# Fitting an antibody to a mixed hydrophobic and charged surface

A surface that mixes exposed leucines with charged side chains poses a chemical problem: a binder has to cover the nonpolar groups without leaving the charges cut off from both water and a partner. The site on UPF0235 protein DCY48_00900, from Candidatus Magasanikbacteria bacterium, was such a surface, formed from strands, a short turn and a helix. All structures and binding outcomes here were computed estimates, untested by experiment.

Target sequence: MQRISITVAPRSSTNTFVGLLPDGSVKIKLRAVPADGEANKALVSFLSKTWHVRKTDMRIISGFSSRKKILEIQDDTFSLDAALKLFQNKH

Starting antibody Fv: VH: EVQLQQSGAELVRPGSSVKISCKGSGYPVTLRDTNWVKQRPGQGLEWIGQIDMNTGATNYNGKFKGKATLTADKSSSTAYMQLSSLTSEDSAVYFCASSFRNLGGLILFWGQGTSVTVSS VL: DIVLTQSPASLTVSLGQRATISCRASESVTKGGLDYLHWYQQKPGQPPKLLIYRADLLLSGIPARFSGSGSRTDFTLTINPVEADDVATYYCQQSKSYPYTFGGGTKLEIK

The predicted pose of the binder on its target:
Amino acid sequence: MQRISITVAPRSSTNTFVGLLPDGSVKIKLRAVPADGEANKALVSFLSKTWHVRKTDMRIISGFSSRKKILEIQDDTFSLDAALKLFQNKH
Amino acid sequence: EVQLQQSGAELVRPGSSVKISCKGSGYPVTLRDTNWVKQRPGQGLEWIGQIDMNTGATNYNGKFKGKATLTADKSSSTAYMQLSSLTSEDSAVYFCASSFRNLGGLILFWGQGTSVTVSS
Amino acid sequence: DIVLTQSPASLTVSLGQRATISCRASESVTKGGLDYLHWYQQKPGQPPKLLIYRADLLLSGIPARFSGSGSRTDFTLTINPVEADDVATYYCQQSKSYPYTFGGGTKLEIK
């Protein structure tokens, strides 16, 4: 079980896994507007597809209405280190 | 904001001890290691060691065993480094810096540094 | 201990030119297919600032004129084009094995 700090940039032209920010959070651009639950659903869907992790193995545990969120992943095969190397800035 | 704030400059005598603090703010620190790095004037960077902010577990550079002691107070998100038996060779700027376990120990952001001057 | 040897120790380039800084490790910094080699910039009176992590990944917010390459034991930081703001000392650092170690630094100057 891993916890990942996420910084969301909403209202972007495309959904993008940008990379690591200086504060240690992972920057994610989303097309979604910041609405109750909708941005969170879009975030989980995008990361599930991008990181190859089941949606049911991911949940937001902090920052539900904030750009700064903590995501919990319950997939022991997932490595953020590897995801940054393989998938960042790919779409 | 995520920040590491270090205690102020120290002017101390040879043979004494000094304790430097490093307080993190703006995020939970339970998955972090606090690293300590020495830099003498005009010199490069030396890693002293790190402490797991959650468990208190330490790893030391062998060069600094017996010189540096690392402790942490999880409830205040503050790490400490004590330097003992000070000599002029200990005069330096000391940085604290955070690393994350899920980033392979990557040292990511740094405190402002604490100047320690050992003089008679 | 993994010794990191940087070359050159100092480098002078013209504005707009390419600067290349080398870091060689005494043993591999690769673990699980990932290179635990990172690049920092340090200006006088300031803490080091991370530029490149895992050999070639650019930290978000760092200008694209900084890039990293290499694997295992041989690594390169490239600055192209060099700008006035790049006057600093550059360090490589490994986090593959304890104790973590830094290279000796490369001082970049502009003529």

Binder residues are marked HC (heavy chain) or LC (light chain), and unmarked residues belong to the target. Numbering is sequential along each chain and follows no antibody scheme.

## Round 1: LC L34K/L57Y

Both substitutions faced the target helix, where LC Leu34 lay against Asp81 and Lys85, and LC Leu57 against Leu84 and Lys85. Think of the pair as a large downgrade to predicted binding. No reliable complex emerged, so the contacts offered no explanation, and the starting design remained the running best.

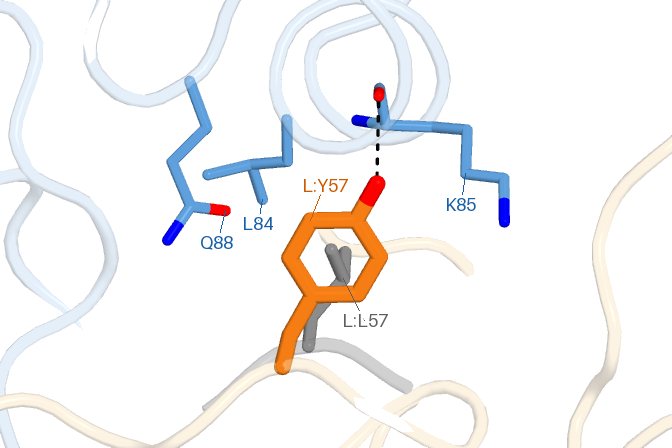
LC L57Y near Leu84, Lys85 and Gln88, with the old side chain gray, the new one orange and target residues blue. In every panel, a dashed line is a polar contact in that particular model; the description keeps to bonds found in a majority of the models.

## Round 2: HC L31G and LC Y36N

HC Leu31 grazed Arg3, while LC Tyr36 hydrogen-bonded to Asp81. With glycine and asparagine in place, the binder was predicted to roughly match the running best. Neither new residue held a steady target contact, suggesting that the old contacts contributed little at this stage. The pair was not kept.

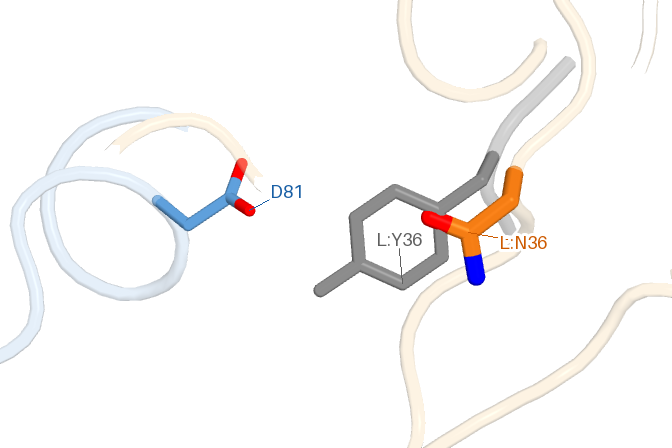
LC Y36N beside target Asp81.

## Round 3: HC F100P

HC Phe100, in CDR-H3, rested on Gly24. The predicted effect of proline on binding was positive, and this became the running best. Proline only brushed Gly24, but CDR-H1 gained contacts: HC Tyr27 with Gly24, HC Pro28 with Ile70, and HC Leu31 with Arg3. LC Tyr36 lost its bond to Asp81. Removing the bulky ring, or stiffening the backbone, may have let the neighboring loop approach.

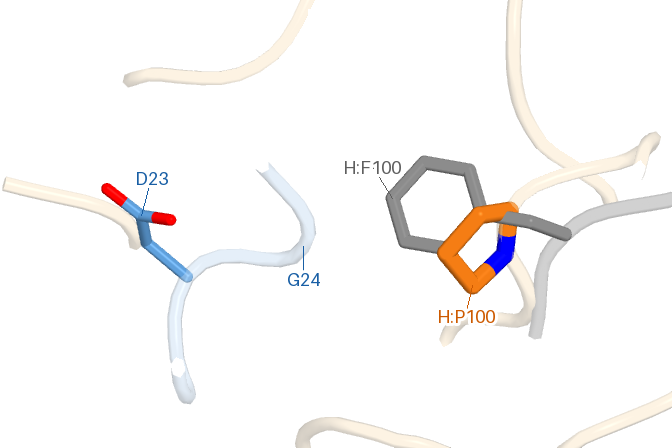
HC F100P with target Asp23 and Gly24.

## Round 4: HC L103V and LC L34H

HC Leu103 touched Leu20 and Leu80, and LC Leu34 touched Asp81 and Lys85. Valine and histidine together amounted to a severe downgrade in modeled binding and were discarded. The binder could not be placed with confidence, leaving each substitution's share of the loss unknown.

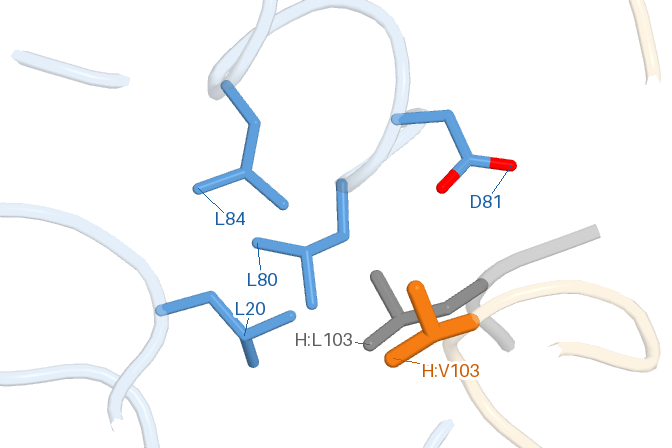
HC L103V among target Leu20, Leu80, Asp81 and Leu84.

## Round 5: LC L57Y

Tyrosine alone now replaced LC Leu57, the CDR-L2 residue against Leu84 and Lys85. The binder was predicted to fall far short of the running best, so leucine stayed. Again no dependable binding arrangement emerged. The larger, rigid ring may not have fitted against the helix, which could also account for round 1.

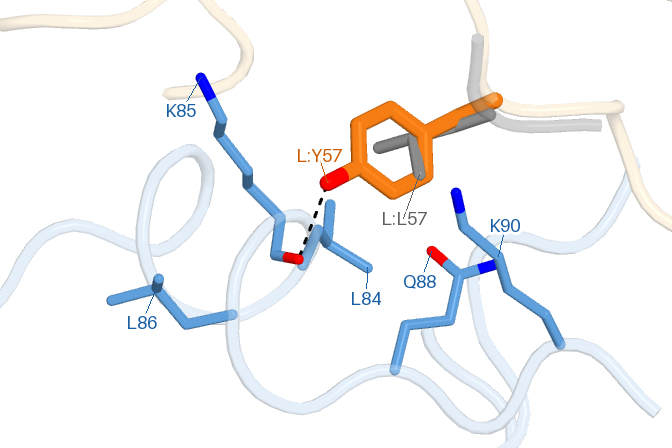
LC L57Y near target Leu84, Lys85 and Gln88.

## Round 6: LC L34R

LC Leu34, in CDR-L1, lay across Asp81 and Lys85. The computed effect of arginine was strongly negative, and it was dropped. It formed a salt bridge with Asp81 and touched Ala82, but gave up Lys85, while HC Tyr27 left Gly24. The new ion pair apparently did not repay the lost packing and the cost of placing a positive charge near Lys85.

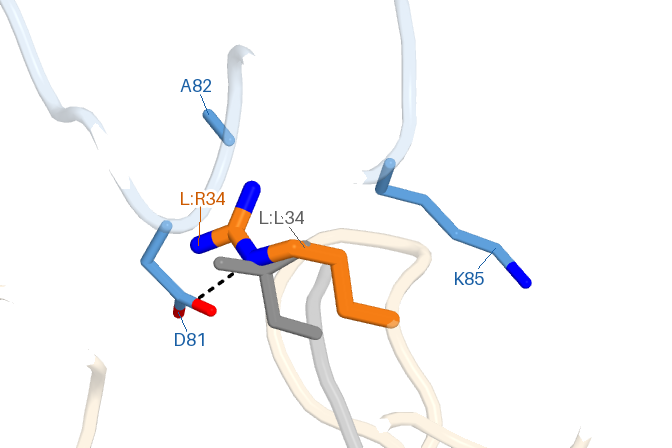
LC L34R with target Asp81, Ala82 and Lys85.

## Round 7: HC G104R/I107L

In CDR-H3, the backbone of HC Gly104 hydrogen-bonded to Asp81, whereas HC Ile107 had no lasting target contact. Think of this pair as a predicted upgrade, which was carried forward. Neither new residue steadily touched the target. However, HC Leu103 gained Asp81 and Leu84, and HC Phe109 gained Gly24, while HC Pro28 lost Ile70. The benefit probably came from reshaping the loop, though neither substitution could be credited alone.

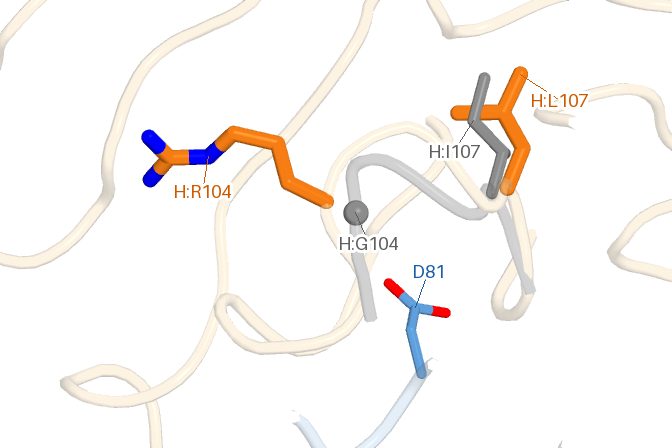
HC G104R/I107L with target Asp81.

## Round 8: HC R32F

HC Arg32, in CDR-H1, made no consistent contact with the target. With phenylalanine there, modeled binding was about level with the running best, which stayed unchanged. The ring reached Gly24 and some neighboring contacts formed, but HC Tyr27 and HC Phe109 both lost Gly24. The gains and losses seemed to cancel.

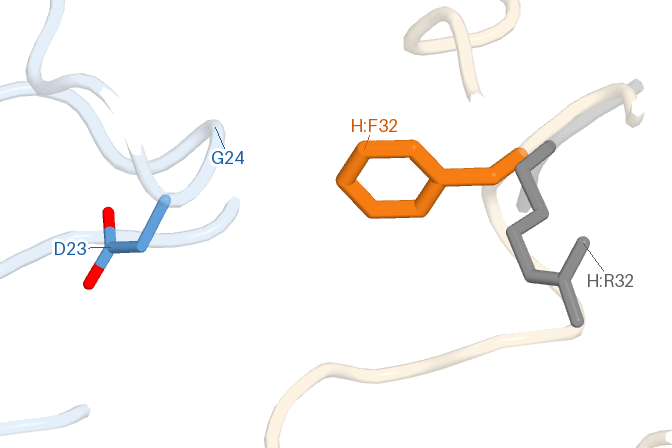
HC R32F near target Asp23 and Gly24.

## Round 9: LC S60Q

LC Ser60, in CDR-L2, touched Leu21 and shared a backbone-to-backbone hydrogen bond with Leu20. The effect of glutamine on predicted binding was positive, and it joined the running best. It preserved both interactions, added packing along Val18, Gly19 and Leu20, and hydrogen-bonded to the Val18 backbone. Its greater length probably let the amide reach a strand backbone group that serine could not.

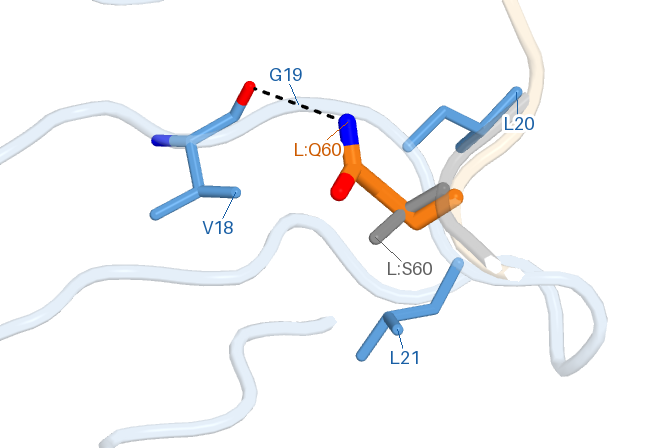
LC S60Q along target Val18, Gly19, Leu20 and Leu21.

## Round 10: LC L34D

LC Leu34 by now covered Asp81, Ala82 and Lys85. Aspartate was a major downgrade to computed binding and was rejected. It only skimmed Ala82 and Lys85, and Asp81 may have repelled it. Since both charge signs fared badly, this position seemed to need nonpolar packing despite its charged neighbors.

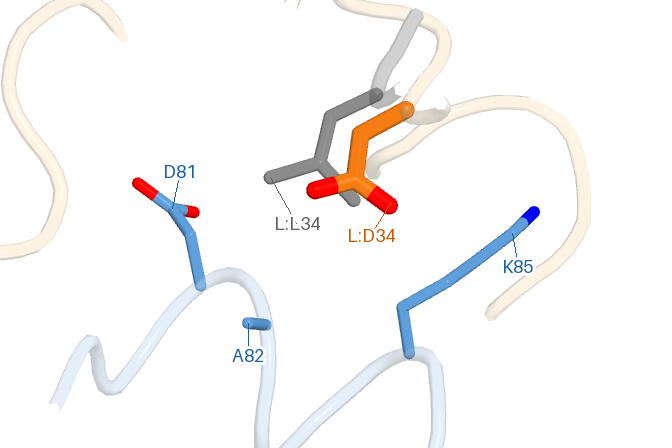
LC L34D facing target Asp81, Ala82 and Lys85.

## Round 11: HC L108F

HC Leu108, in CDR-H3, sat against Pro22 in the target's turn. With phenylalanine in place, the binder was expected to underperform the running best, so leucine was retained. The ring met Leu20, Asp23 and Gly24 instead. Although contacts appeared elsewhere, including at Ile70, HC Asn102 lost its hydrogen bond to the Arg3 backbone, and HC Tyr27 and HC Phe109 lost Gly24. The added bulk likely displaced more useful interactions.

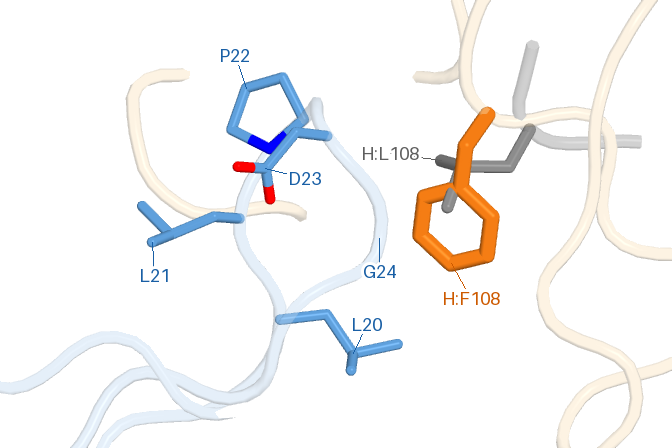
HC L108F beside target Leu20 through Gly24.

## Round 12: HC P100F and LC Q60S

These substitutions restored two starting residues. HC Pro100 lightly touched Gly24, and LC Gln60 stretched along Val18 to Leu21. The predicted effect was sharply negative, so proline and glutamine stayed. Phenylalanine again rested on Gly24, and serine kept only the Leu20 bond and Leu21 contact. HC Tyr27 lost Gly24, and HC Leu103 lost Asp81 and Leu84. This agreed with rounds 3 and 9 without separating the two contributions.

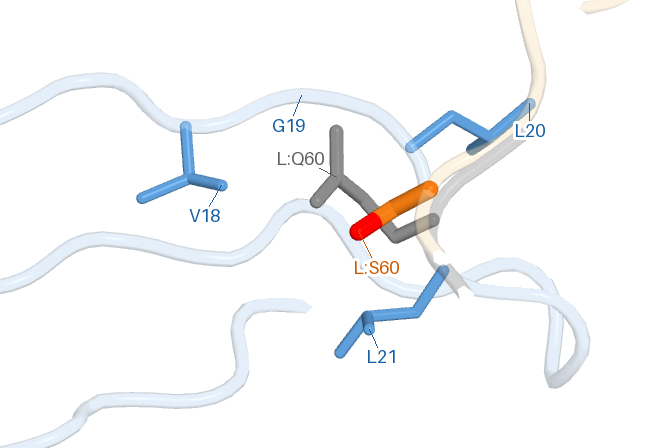
LC Q60S along target Val18 through Leu21.

## Round 13: LC L59Y

LC Leu59, in CDR-L2, nestled against Leu20 and Pro22. Think of tyrosine here as a steep downgrade to predicted binding; it was not adopted. It kept both contacts and added Leu21, but LC Gln60 lost its packing against Val18 and Gly19, and HC Leu108 shifted from Pro22 to Leu20. The larger ring probably disturbed its neighbors' fit.

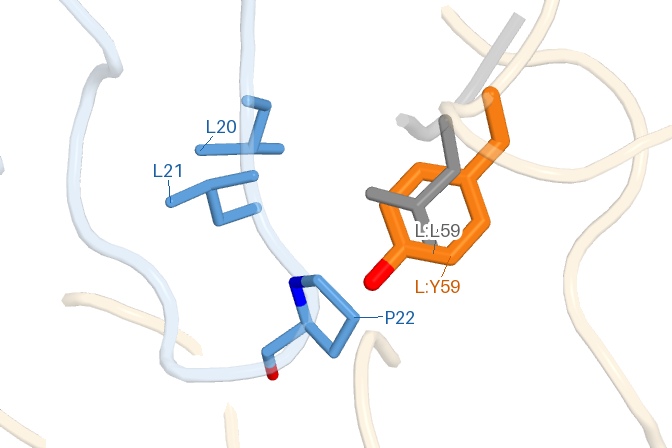
LC L59Y with target Leu20, Leu21 and Pro22.

## Round 14: HC L103N

HC Leu103 bridged strand and helix, touching Leu20, Leu80, Asp81 and Leu84. With asparagine, the binder was predicted to trail the running best by a wide margin and was set aside. A hydrogen bond to Asp81 replaced all that packing, and LC Tyr53 lost Leu84. An amide, though similar in size to leucine, was presumably a poor cover for this hydrophobic patch.

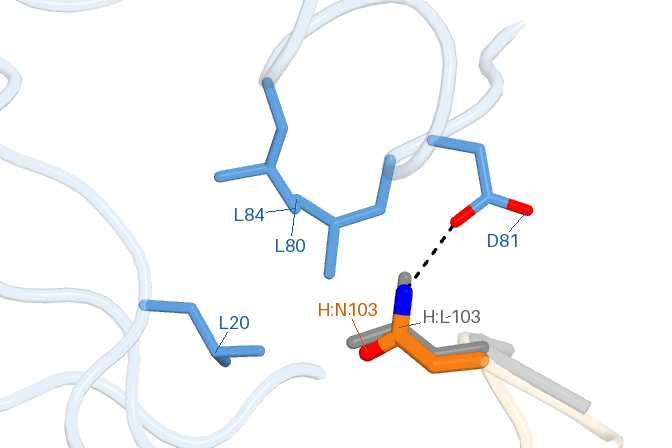
HC L103N among target Leu20, Leu80, Asp81 and Leu84.

## Round 15: HC Y27S

HC Tyr27, in CDR-H1, lay on Gly24. The modeled effect of serine on binding was strongly negative, and tyrosine was kept. Serine merely grazed Ile70. HC Val29 gained a contact there, but HC Val2 lost Asp23 and HC Leu31 lost Arg3. The ring may have both covered the backbone exposed at glycine and braced this edge of the interface.

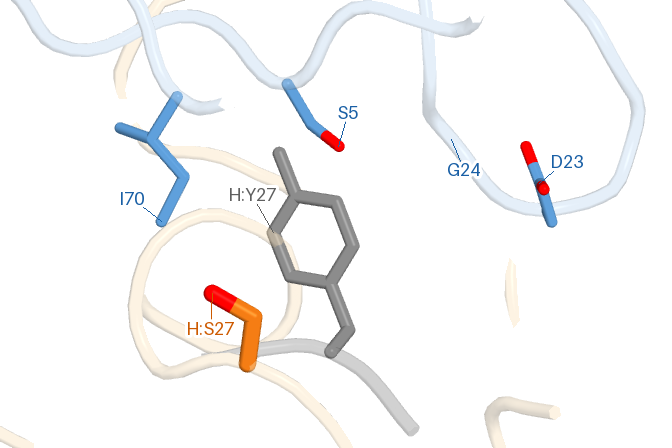
HC Y27S with target Ser5, Asp23, Gly24 and Ile70.

## Round 16: HC F109E and LC R54N

HC Phe109 covered Asp23 and Gly24, while LC Arg54 formed a salt bridge with Asp81. The pair was a large downgrade to expected binding and was discarded. The binder adopted a different orientation, with HC Glu109 paired to Lys85 and LC Asn54 just reaching target His52. Adding a negative charge near Asp23 while removing a partner of Asp81 plausibly undermined the original arrangement.

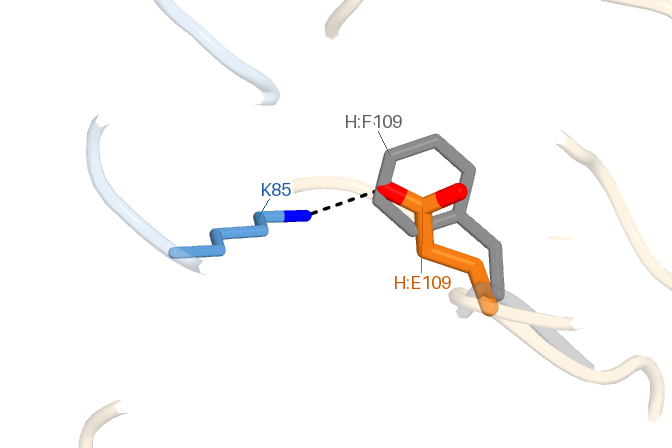
HC F109E near target Lys85, with the old binder superimposed on the new pose.

## Round 17: LC R54A

Here only LC Arg54, the CDR-L2 partner of Asp81, was replaced. With alanine in place, predicted binding fell far below the running best, so arginine stayed. The salt bridge vanished, leaving only a faint contact with Lys85. This suggested that the long, positive side chain was an important anchor on the helix.

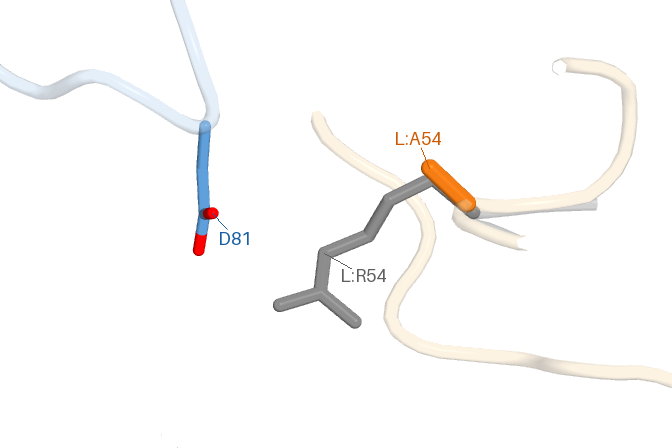
LC R54A beside target Asp81.

## The overall best design

The best design came from round 9 and carried HC F100P/G104R/I107L and LC S60Q. It was predicted to bind far better than the start, with a confidently modeled interface.

Its sequence: VH: EVQLQQSGAELVRPGSSVKISCKGSGYPVTLRDTNWVKQRPGQGLEWIGQIDMNTGATNYNGKFKGKATLTADKSSSTAYMQLSSLTSEDSAVYFCASSPRNLRGLLLFWGQGTSVTVSS VL: DIVLTQSPASLTVSLGQRATISCRASESVTKGGLDYLHWYQQKPGQPPKLLIYRADLLLQGIPARFSGSGSRTDFTLTINPVEADDVATYYCQQSKSYPYTFGGGTKLEIK

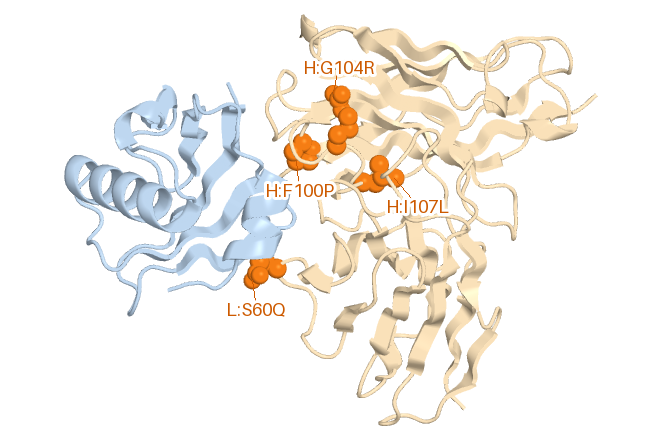
The whole final complex, with the target pale blue, the binder pale orange and side chains that differ from the start as orange spheres.

## What this target wants from a binder

The predictions favored leucines at the core: HC Leu103 on the patch of Leu20, Leu80 and Leu84, LC Leu34 and LC Leu57 along the helix, and LC Leu59 and HC Leu108 at Pro22. Beside the turn, they favored aromatic HC Tyr27 over Gly24, with compact proline at HC position 100. HC Arg104 and HC Leu107, as a pair, appeared to help indirectly.

The favored polar groups had specific partners: LC Arg54 paired with Asp81, and LC Gln60 with the backbone of Val18 and Leu20. The salt bridge from LC Asp56 to Lys85 and the hydrogen bond from LC Tyr53 to Gln88 persisted, but were never probed directly.

The predictions argued against larger aromatic rings at LC 57, LC 59 and HC 108, either charge at LC 34, a polar amide at HC 103, and small replacements for HC Tyr27 or LC Arg54. A new salt bridge or hydrogen bond did not improve modeled binding when it came at the expense of existing packing.